The target is the anti-sigma factor antagonist from Catellatospora.

Target sequence: MAVASVDVHGDDPREAVVAVSGEIDLAVREDLLNTLHHAIHATAATAVVVDLSRVTFMDSTGLHVLLTSHKSALGSGVGFSVVGATGLVHRLLAVTGMLGLLTGETDTGEHADADLSPTADRPSTAARRRSDPPAGDV

Starting nanobody, numbered sequentially along its chain: EVQLVESGGGLVQAGGSLRLSCAASGFTVGTFFMGWYRQAPGKQRVVVASILFFGGPLYPDSVKGRFTISRDNAKNTVYLQMNSLKPEDTAVYYCAKIDQYTFEPDHWGQGTQVTVSS

Computed backbone of the complex, before any changes:
């Protein structure tokens, strides 16, 4: 189960905060995309901030929603940024090279994720949910 | 046993093109997160292209518009087309399989050297 919500500061309509919680996957794609589209286009907001601090998992579907919304915001002159990504969500952003684009963090350096050097020997302690993508056409 | 074998590297003049191939065995590339990474001498390995199960390819700004990742599910192979090569692109290029739950590279190829002369 995943939940997306929009939280706009009442006294400052120029910044729309979209707080998301739970798991972002195919089931919530349309709702999240529509929510972000509304935040970007339907108000006086000049910046949209997507808060992922309560998101425990995000697959490629969620990432593509964020990238589509980032492109849309750029085309409309609206700032777009992602904050609060941790754990698996942060790793997805880092391993795809999208961390800098979406969050402003560097992909390497003192505050970046671990080096992407070969880690076949590094212990994996992932206790996270594991699933294959749905069967279907590409 | 999962294996990834890169090929197609070599010496090329600046402005030239190369196509890298990553032949996979032990899994189906079409159902996993795959990426191309590079490591210049003395530097960390960094992503240059990735391709997700549900989406099109992703590129950092440093290579966007010049590099293209693709896959051929029938051949179980991932490609990296590199155009408008620059001396800064000189590195060992690695193909990786990324675990879709942990988002960690869990298998790497041996790497293929790309050298771009000015």
């Amino acid at each position: 189960m995943a939940v997306a919500s929009v939280d706009v500061h009442g006294d400052d309509p120029r910044e729309a905060v979209v707080a998301v919680s739970g798991e972002i996957d195919l089931a919530v794609r349309e709702d999240l995309l529509n929510t972000l589209h509304h935040a970007i286009h339907a108000t006086a907001a000049t910046a949209v901030v997507v808060d992922l601090s309560r998101v425990t998992f995000m697959d490629s579907t969620g990432l593509h929603v964020l990238l589509t919304s980032h492109k849309s915001a750029l085309g409309s002159g609206v700032g777009f940024s992602v904050v609060g990504a941790t754990g698996l969500v942060h790793r997805l952003l880092a391993v795809t090279g999208m961390l800098g684009l979406l969050t402003g963090e560097t992909d390497t350096g003192e505050h970046a994720d671990a080096d992407l050097s070969p880690t076949a020997d590094r212990p994996s302690t992932a206790a996270r949910r594991r699933s294959d993508p749905p069967a279907g056409d590409v | 046993e999962v294996q990834l074998v890169e090929s197609g590297g070599g010496l090329v003049q600046a402005g030239g093109s190369l196509r890298l191939s990553c032949a996979a065995s032990g899994f189906t590339v079409g159902t996993f997160f795959m990426g191309w990474y590079r490591q210049a001498p003395g530097k960390q390995r960094v992503v240059v292209a990735s391709i997700l199960f549900f989406g099109g390819p992703l590129y950092p700004d440093s290579v966007k518009g010049r590099f293209t990742i693709s896959r051929d599910n029938a051949k179980n192979t991932v490609y990296l087309q590199m155009n408008s090569l620059k001396p800064e692109d000189t590195a060992v290029y690695y193909c990786a399989k990324i675990d879709q739950y942990t988002f960690e590279p869990d298998h790497w190829g041996q790497g293929t050297q790309v050298t771009v002369s000015s």

All structures and outcomes described here are a model's predictions, and none has been checked by experiment.

## Trial 1: Asp99Trp

Asp99, in the binder's CDR3 loop, has no steady contact with the target, and Asp99Trp replaces it with a large aromatic residue. The variant underperforms the starting nanobody in silico. The model cannot place it reliably on the target, so contacts do not explain the loss. The starting sequence remains the working design.

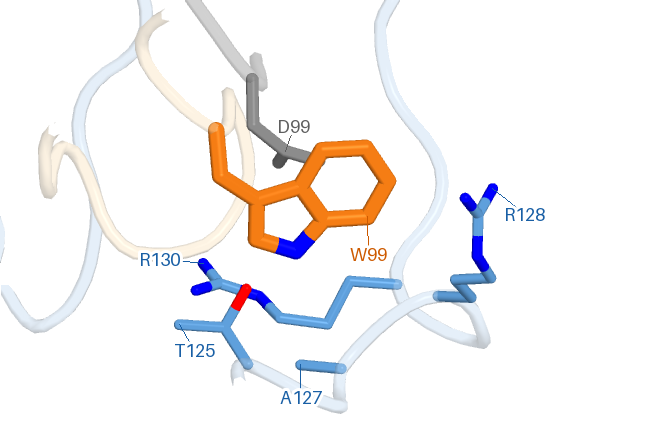
The binder's Asp99Trp swap, with the old side chain gray, the new one orange and target residues Thr125, Ala127, Arg128 and Arg130 blue. Here and below, any dashes link polar atoms that lie close in one sampled model; the discussion ignores those that don't recur across predictions.

## Trial 2: Leu52His + Gly55Arg

Both swaps fall in CDR2, where Leu52 rests against target Ser60 and Gly55 grazes target His64. By the model, the pair is far less likely to bind, and it is dropped. No dependable complex emerges. A polar histidine may suit the leucine's site poorly, or the loop may need glycine's flexibility; the trial cannot separate the two.

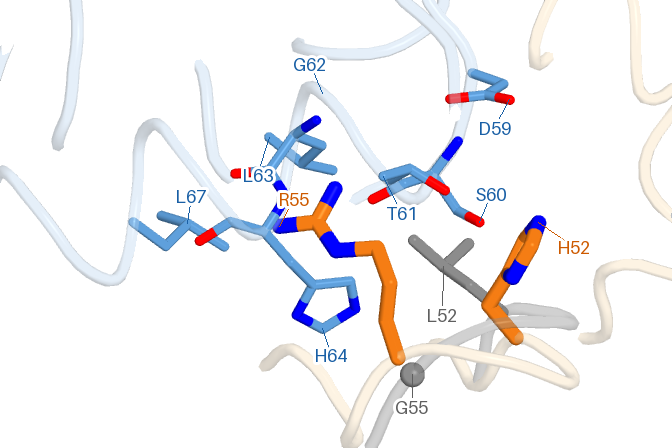
Leu52His + Gly55Arg, overlaid on the earlier pose, near target Ser60, Leu63 and His64.

## Trial 3: Leu52Asn + Tyr101Val

Leu52, the neighbor of target Ser60, now becomes asparagine, while valine replaces CDR3's Tyr101, which lightly touches target Phe57 and Leu88. This variant underperforms the working design by a wide margin in silico, and its placement is uncertain. Both polar replacements for Leu52 accompany large losses, which suggests a need for a hydrophobic side chain, although neither is tested alone.

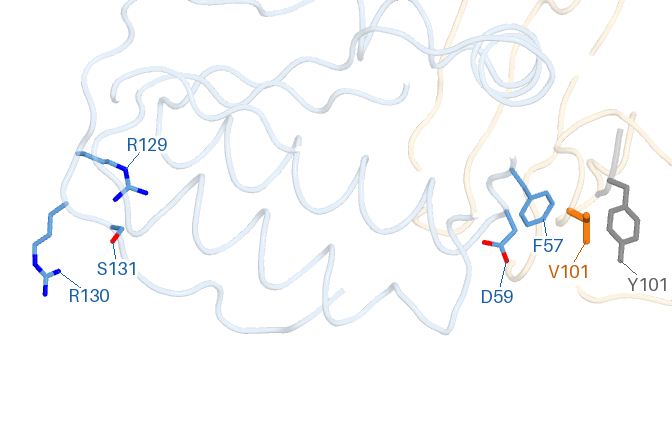
The Tyr101Val swap, with target Phe57, Asp59 and Arg129 to Ser131.

## Trial 4: Phe103Met

Phe103 in CDR3 nestles among target Phe57, Leu88, Arg91 and Leu92. With methionine in its place, the nanobody is less likely to bind, by the model, and no clear binding arrangement is found. Methionine is hydrophobic but slender and flexible, so this site probably prefers the broad, rigid face of a ring. The swap is set aside.

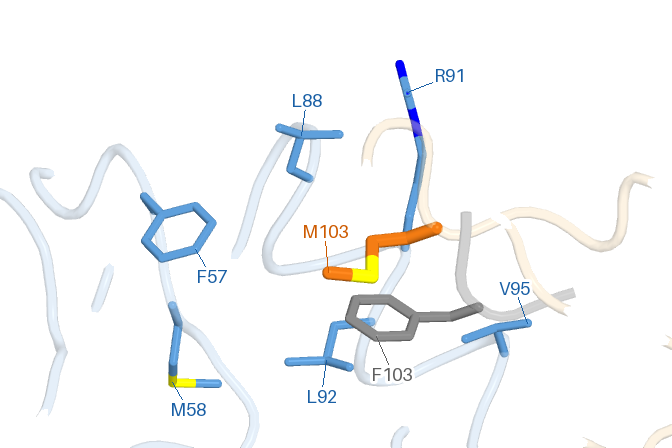
Phe103Met among target Phe57, Met58, Leu88, Arg91 and Leu92.

## Trial 5: Phe53Val + Leu58Ile

Two CDR2 residues become beta-branched: Phe53, which skims target Ser60, and Leu58, which lies against target Leu67, Thr96 and Met98. In silico the pair underperforms, leaving the working design unchanged. The model yields no trustworthy contacts. Isoleucine branches closer to the backbone than leucine and may fit this patch less well, but the valine could also be responsible.

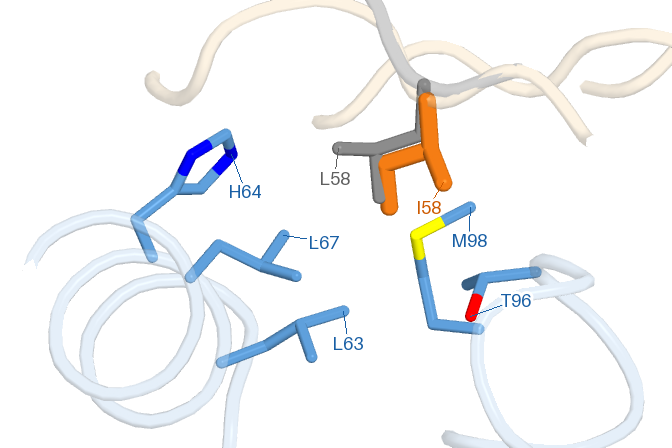
Leu58Ile, superimposed on the earlier pose, beside target Leu67, Thr96 and Met98.

## Trial 6: Phe103Tyr

This swap adds a hydroxyl to the CDR3 ring that sits among target Phe57, Leu88, Arg91 and Leu92. The variant outperforms the working design in silico and takes its place.

The binder shifts, and Tyr103 hydrogen-bonds to the backbone of target Met58. It keeps its packing against target Leu88, Arg91 and Leu92, though not Phe57. The likely advantage is that tyrosine preserves the ring that methionine lacks while reaching a polar backbone group at the edge of the site.

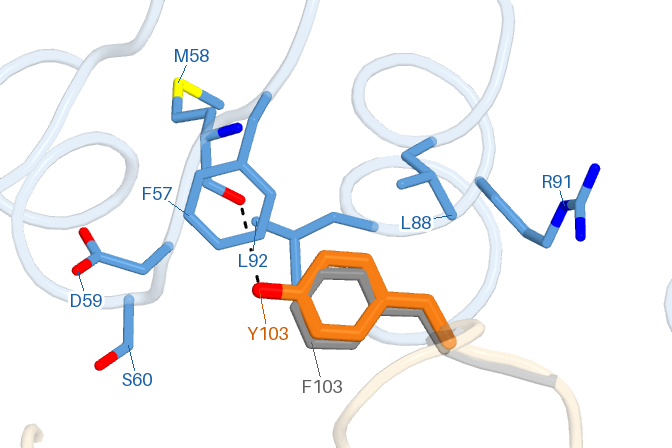
Phe103Tyr, with the old binder laid onto the new pose, among target Met58, Leu88, Arg91 and Leu92.

## Trial 7: Ser50His

In the working design, Ser50 of CDR2 forms a hydrogen bond with the backbone of target Thr96. Histidine here makes the nanobody far less likely to bind, by the model, which cannot settle on a complex. The imidazole ring is probably too bulky to reproduce the close approach of a small hydroxyl, and Ser50 stays.

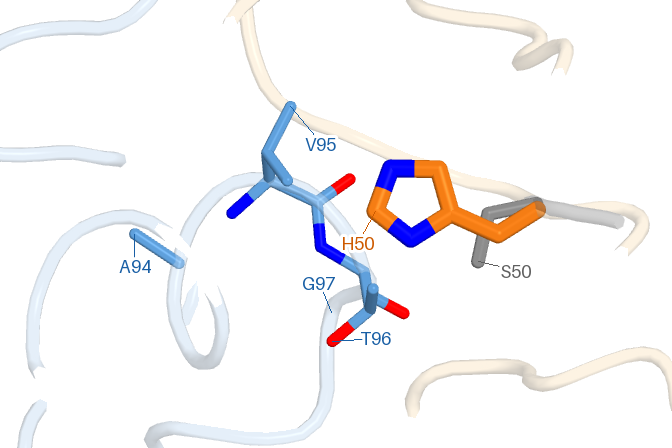
Ser50His, placed on the earlier pose, next to target Ala94 through Gly97.

## Trial 8: Leu58Tyr

Tyrosine replaces Leu58, the CDR2 residue in contact with target Leu67, Thr96 and Met98. The result underperforms heavily in silico and is discarded. No reliable structure shows why, but a long, rigid ring with a polar tip plausibly overfills a largely nonpolar patch that accommodates leucine.

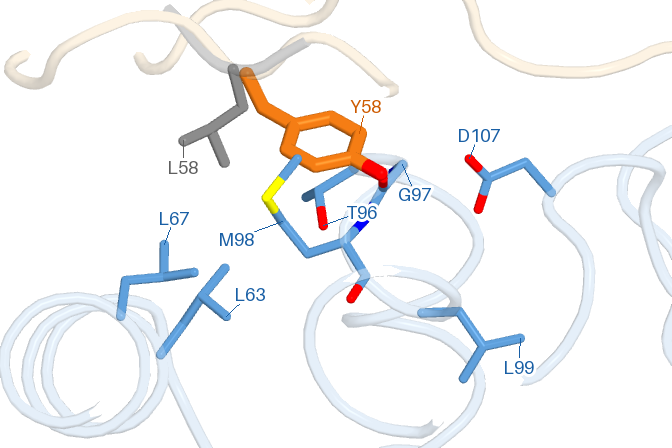
Leu58Tyr, overlaid on the earlier pose, with target Leu63, Leu67, Thr96 and Met98.

## Trial 9: Gly56Leu

Gly56 in CDR2 has no side chain and no persistent contact with the target. With leucine there, the nanobody is more likely to bind, by the model, and the swap joins Phe103Tyr in the working design.

Leu56 itself only brushes target His64 and Leu67. The binder moves, however, bringing its Phe54 against target His64 and taking its Val47 off target Thr96. The benefit may come from a reshaped or repositioned loop more than from the leucine's own contacts.

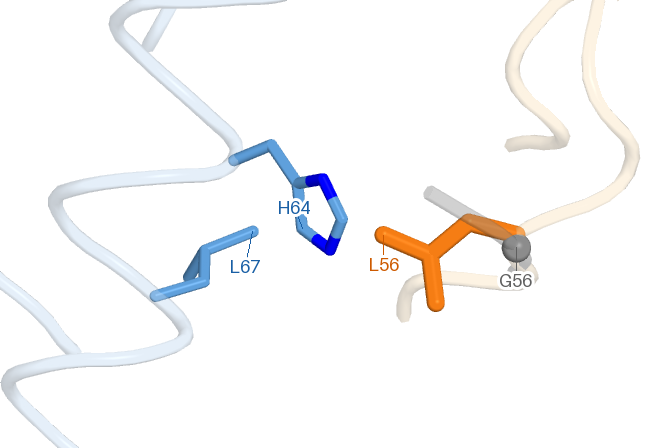
Gly56Leu, with the old binder superimposed on the new pose, beside target His64 and Leu67.

## Trial 10: Phe54Asn

Phe54 of CDR2, now leaning on target His64, is exchanged for the smaller, polar asparagine. The two designs perform about equally in silico, and the working design keeps Phe54. Asn54 makes no lasting contact, and in the shifted complex binder Arg45 leaves target Leu116. The ring's contact therefore seems dispensable, and is unlikely to explain the previous gain by itself.

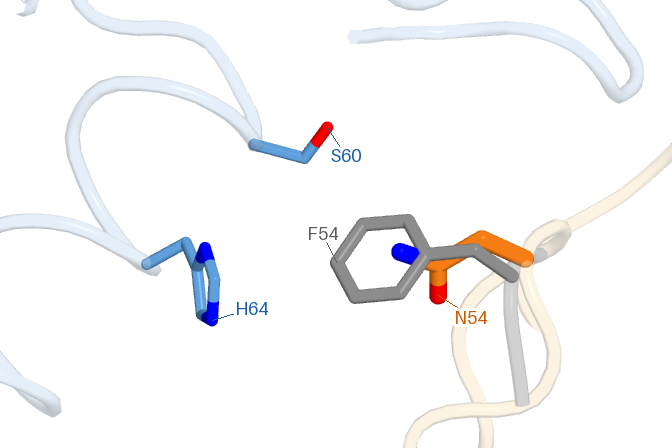
Phe54Asn near target Ser60 and His64.

## Trial 11: Leu56Ile

Leu56, in glancing contact with target His64 and Leu67, becomes its isomer isoleucine. By the model, this variant is less likely to bind, so leucine is retained. Ile56 does settle against target His64, but the binder shifts: its Phe54 loses that histidine, and its Arg45 loses target Leu116 and Pro118. Branching beside the backbone may seat the loop differently, at a cost to the wider interface.

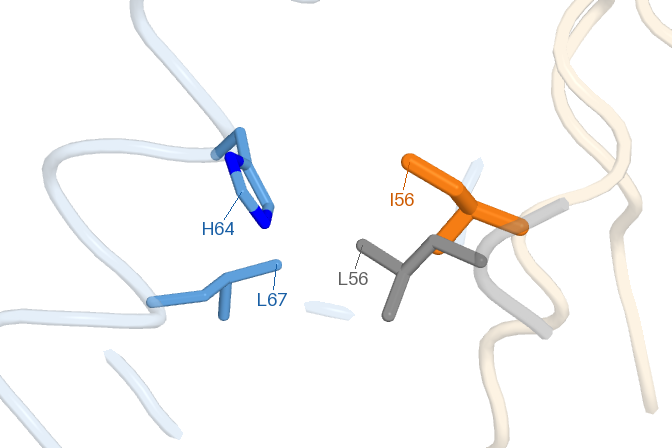
Leu56Ile alongside target His64 and Leu67.

## Trial 12: Thr31Phe + Tyr101Asp

Thr31 in CDR1 has no regular partner, whereas Tyr101 in CDR3 now lies against target Arg128 and makes a backbone hydrogen bond to it. Swapping both leaves the nanobody about as likely to bind, by the model, and neither swap is kept.

In an altered pose, Phe31 meets target Pro133, and Asp101 both touches target Arg128 and forms a salt bridge with it. These contacts may simply offset what is lost, or count for little because this end of the target is probably flexible.

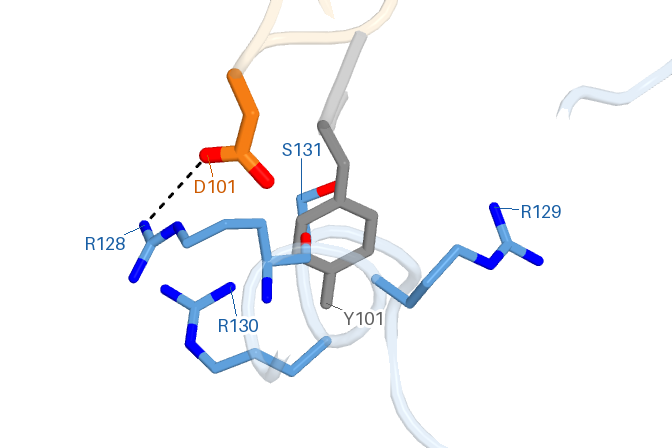
Tyr101Asp with target Arg128, Arg129, Arg130 and Ser131.

## Trial 13: Leu58His + Tyr101Ile

Histidine takes the place of Leu58 against target Leu67, Thr96 and Met98, and isoleucine replaces Tyr101 beside target Arg128. In silico the combination greatly underperforms the working design, and the model finds no convincing way to dock it. A polar ring on the nonpolar patch is a reasonable suspect given Leu58Tyr, though Ile101 may contribute.

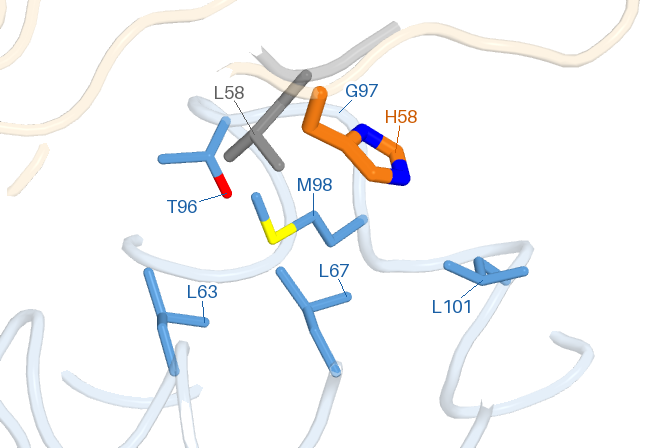
Leu58His facing target Leu63, Leu67, Thr96 and Met98.

## Trial 14: Ile98Val

Ile98 in CDR3 presses against target Val95, and valine shortens it by one carbon. The variant underperforms in silico and is not carried forward.

Val98 still reaches target Val95, but the interface rearranges. Binder Phe33 trades target Ser60 for Val95 and Thr96, binder Val47 moves from target Gly97 to Thr96, and binder Arg45 loses target Leu116. Isoleucine's extra carbon may fill space that supports a more favorable seating.

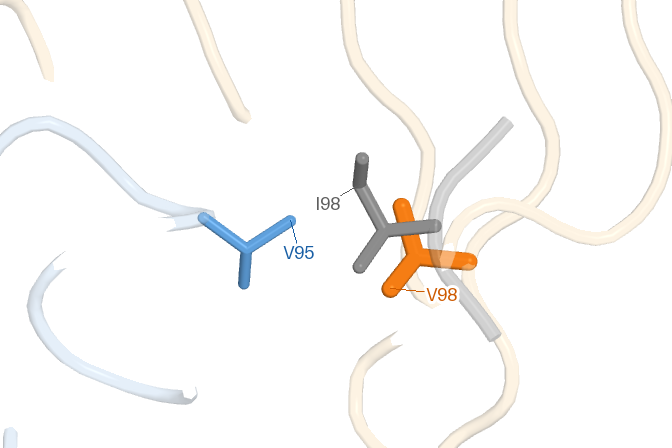
Ile98Val against target Val95.

## Trial 15: Phe53Pro

In the working design, Phe53 of CDR2 rests on target Pro133 and Pro134. Proline removes the aromatic ring and restricts the backbone. The model rates the variant about as likely to bind, and Phe53 stays.

Pro53 just reaches target Ser60, while a shift brings binder Tyr103 onto target Phe57 and parts binder Arg45 from target Leu116. As in trial 12, contacts near the target's C-terminus appear to matter little.

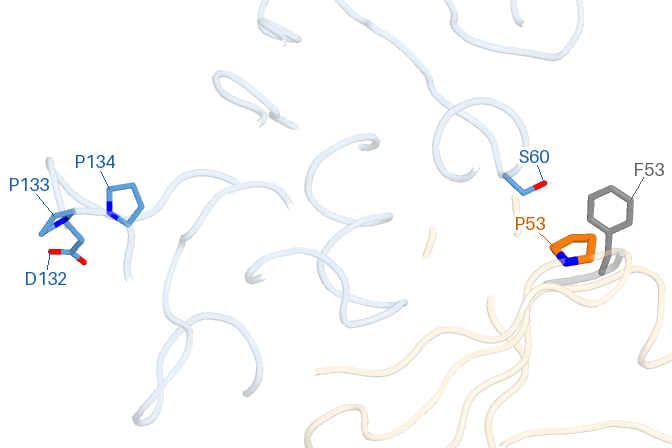
Phe53Pro with target Ser60, Asp132, Pro133 and Pro134.

## Trial 16: Tyr101Arg + Glu104Arg

Two CDR3 residues become arginine. Tyr101 has packing and a backbone hydrogen bond with target Arg128, and Glu104 forms salt bridges with target Arg91 and Arg122. The pair outperforms the working design in silico, and both swaps are adopted.

After a shift in pose, Arg101 has only faint contact with target Leu88 and Ser131. Arg104 lies along target Arg91 despite their like charges, and binder Pro105 gains target Leu116. The contacts do not readily explain the gain. Arginines can stack, and exposed salt bridges are often worth little, so better packing may outweigh the charge penalty. Neither swap can be credited alone.

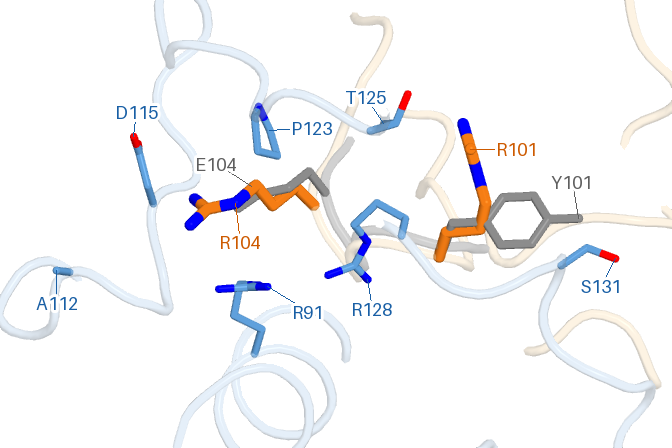
Tyr101Arg + Glu104Arg, with target Arg91, Asp115, Arg128 and Ser131.

## Trial 17: Leu58Tyr

The swap from trial 8 is made again, now in a binder carrying Leu56, Arg101 and Arg104. Leu58 still sits against target Leu67, Thr96 and Met98. By the model, the tyrosine variant is far less likely to bind, and it is rejected. Its position on the target is again unresolved, which suggests a local misfit that the intervening swaps do not relieve.

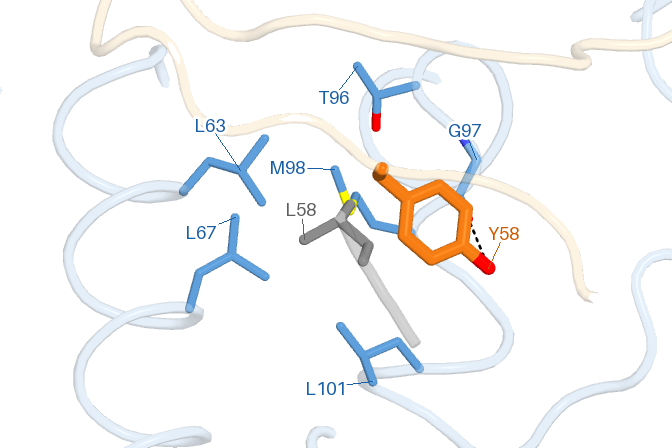
Leu58Tyr near target Leu67, Thr96, Met98 and Leu101.

## Trial 18: Leu58Ser + Arg104Glu

Serine replaces Leu58 at the patch formed by target Leu67, Thr96 and Met98, while Arg104, beside target Arg91, returns to glutamate. The variant underperforms severely in silico, and the working design stands. No credible complex is predicted. Since earlier designs dock with Glu104, the loss of leucine's hydrophobic bulk is the likelier main cause, though the swaps are not separated.

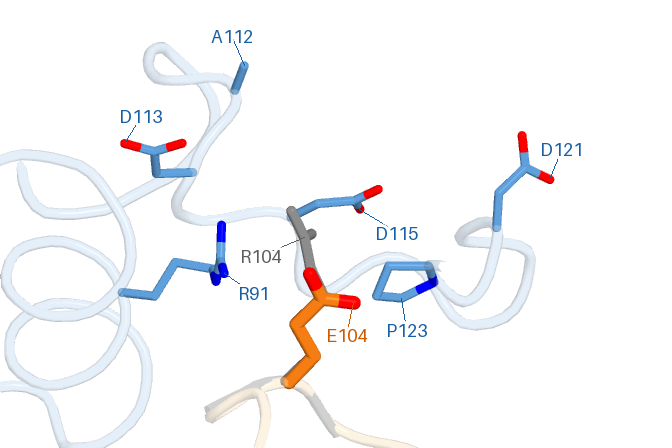
Arg104Glu, laid onto the earlier pose, with target Arg91, Asp113, Asp115 and Asp121.

## The resulting design

The best design of the series is that of trial 16, carrying Gly56Leu + Tyr101Arg + Phe103Tyr + Glu104Arg. It far outperforms the starting nanobody in silico, and its interface is predicted with confidence.

Final sequence: EVQLVESGGGLVQAGGSLRLSCAASGFTVGTFFMGWYRQAPGKQRVVVASILFFGLPLYPDSVKGRFTISRDNAKNTVYLQMNSLKPEDTAVYYCAKIDQRTYRPDHWGQGTQVTVSS

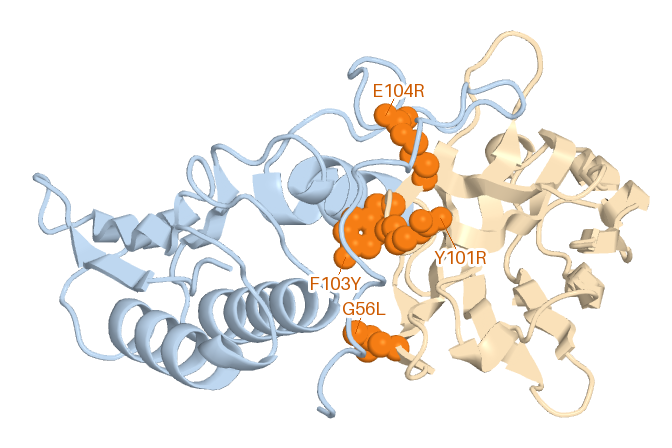
The whole final complex, with the target pale blue, the binder pale orange and the side chains that differ from the start as orange spheres.

The predictions favor a binder that fits closely against the target's hydrophobic helical surfaces and hydrogen-bonds to its backbone. In CDR3, this means tyrosine at 103, with its ring against target Leu88, Arg91 and Leu92 and a hydrogen bond to target Met58, and isoleucine over valine at 98, against target Val95. In CDR2, it means leucine at 58 for target Leu67, Thr96 and Met98, a small serine at 50 for the backbone of target Thr96, and probably a hydrophobic residue at 52, beside target Leu63. Leucine is preferred to glycine or isoleucine at 56, and arginines at 101 and 104 are favored as a pair. The framework also makes contacts that no trial probes, including Tyr37 with the backbone of target Val95 and Trp108 with target Leu116 and Pro118.

The model disfavors histidine at binder position 50, methionine at 103, tryptophan at 99 and tyrosine at 58, and every combination with a polar residue at 52 or 58 fares very poorly. Positions 53 and 54 can each lose their aromatic ring at little predicted cost. Added contacts with the target's tail bring no clear benefit, and salt bridges are a poorer guide to these predictions than the size and shape of the side chains that meet its helices.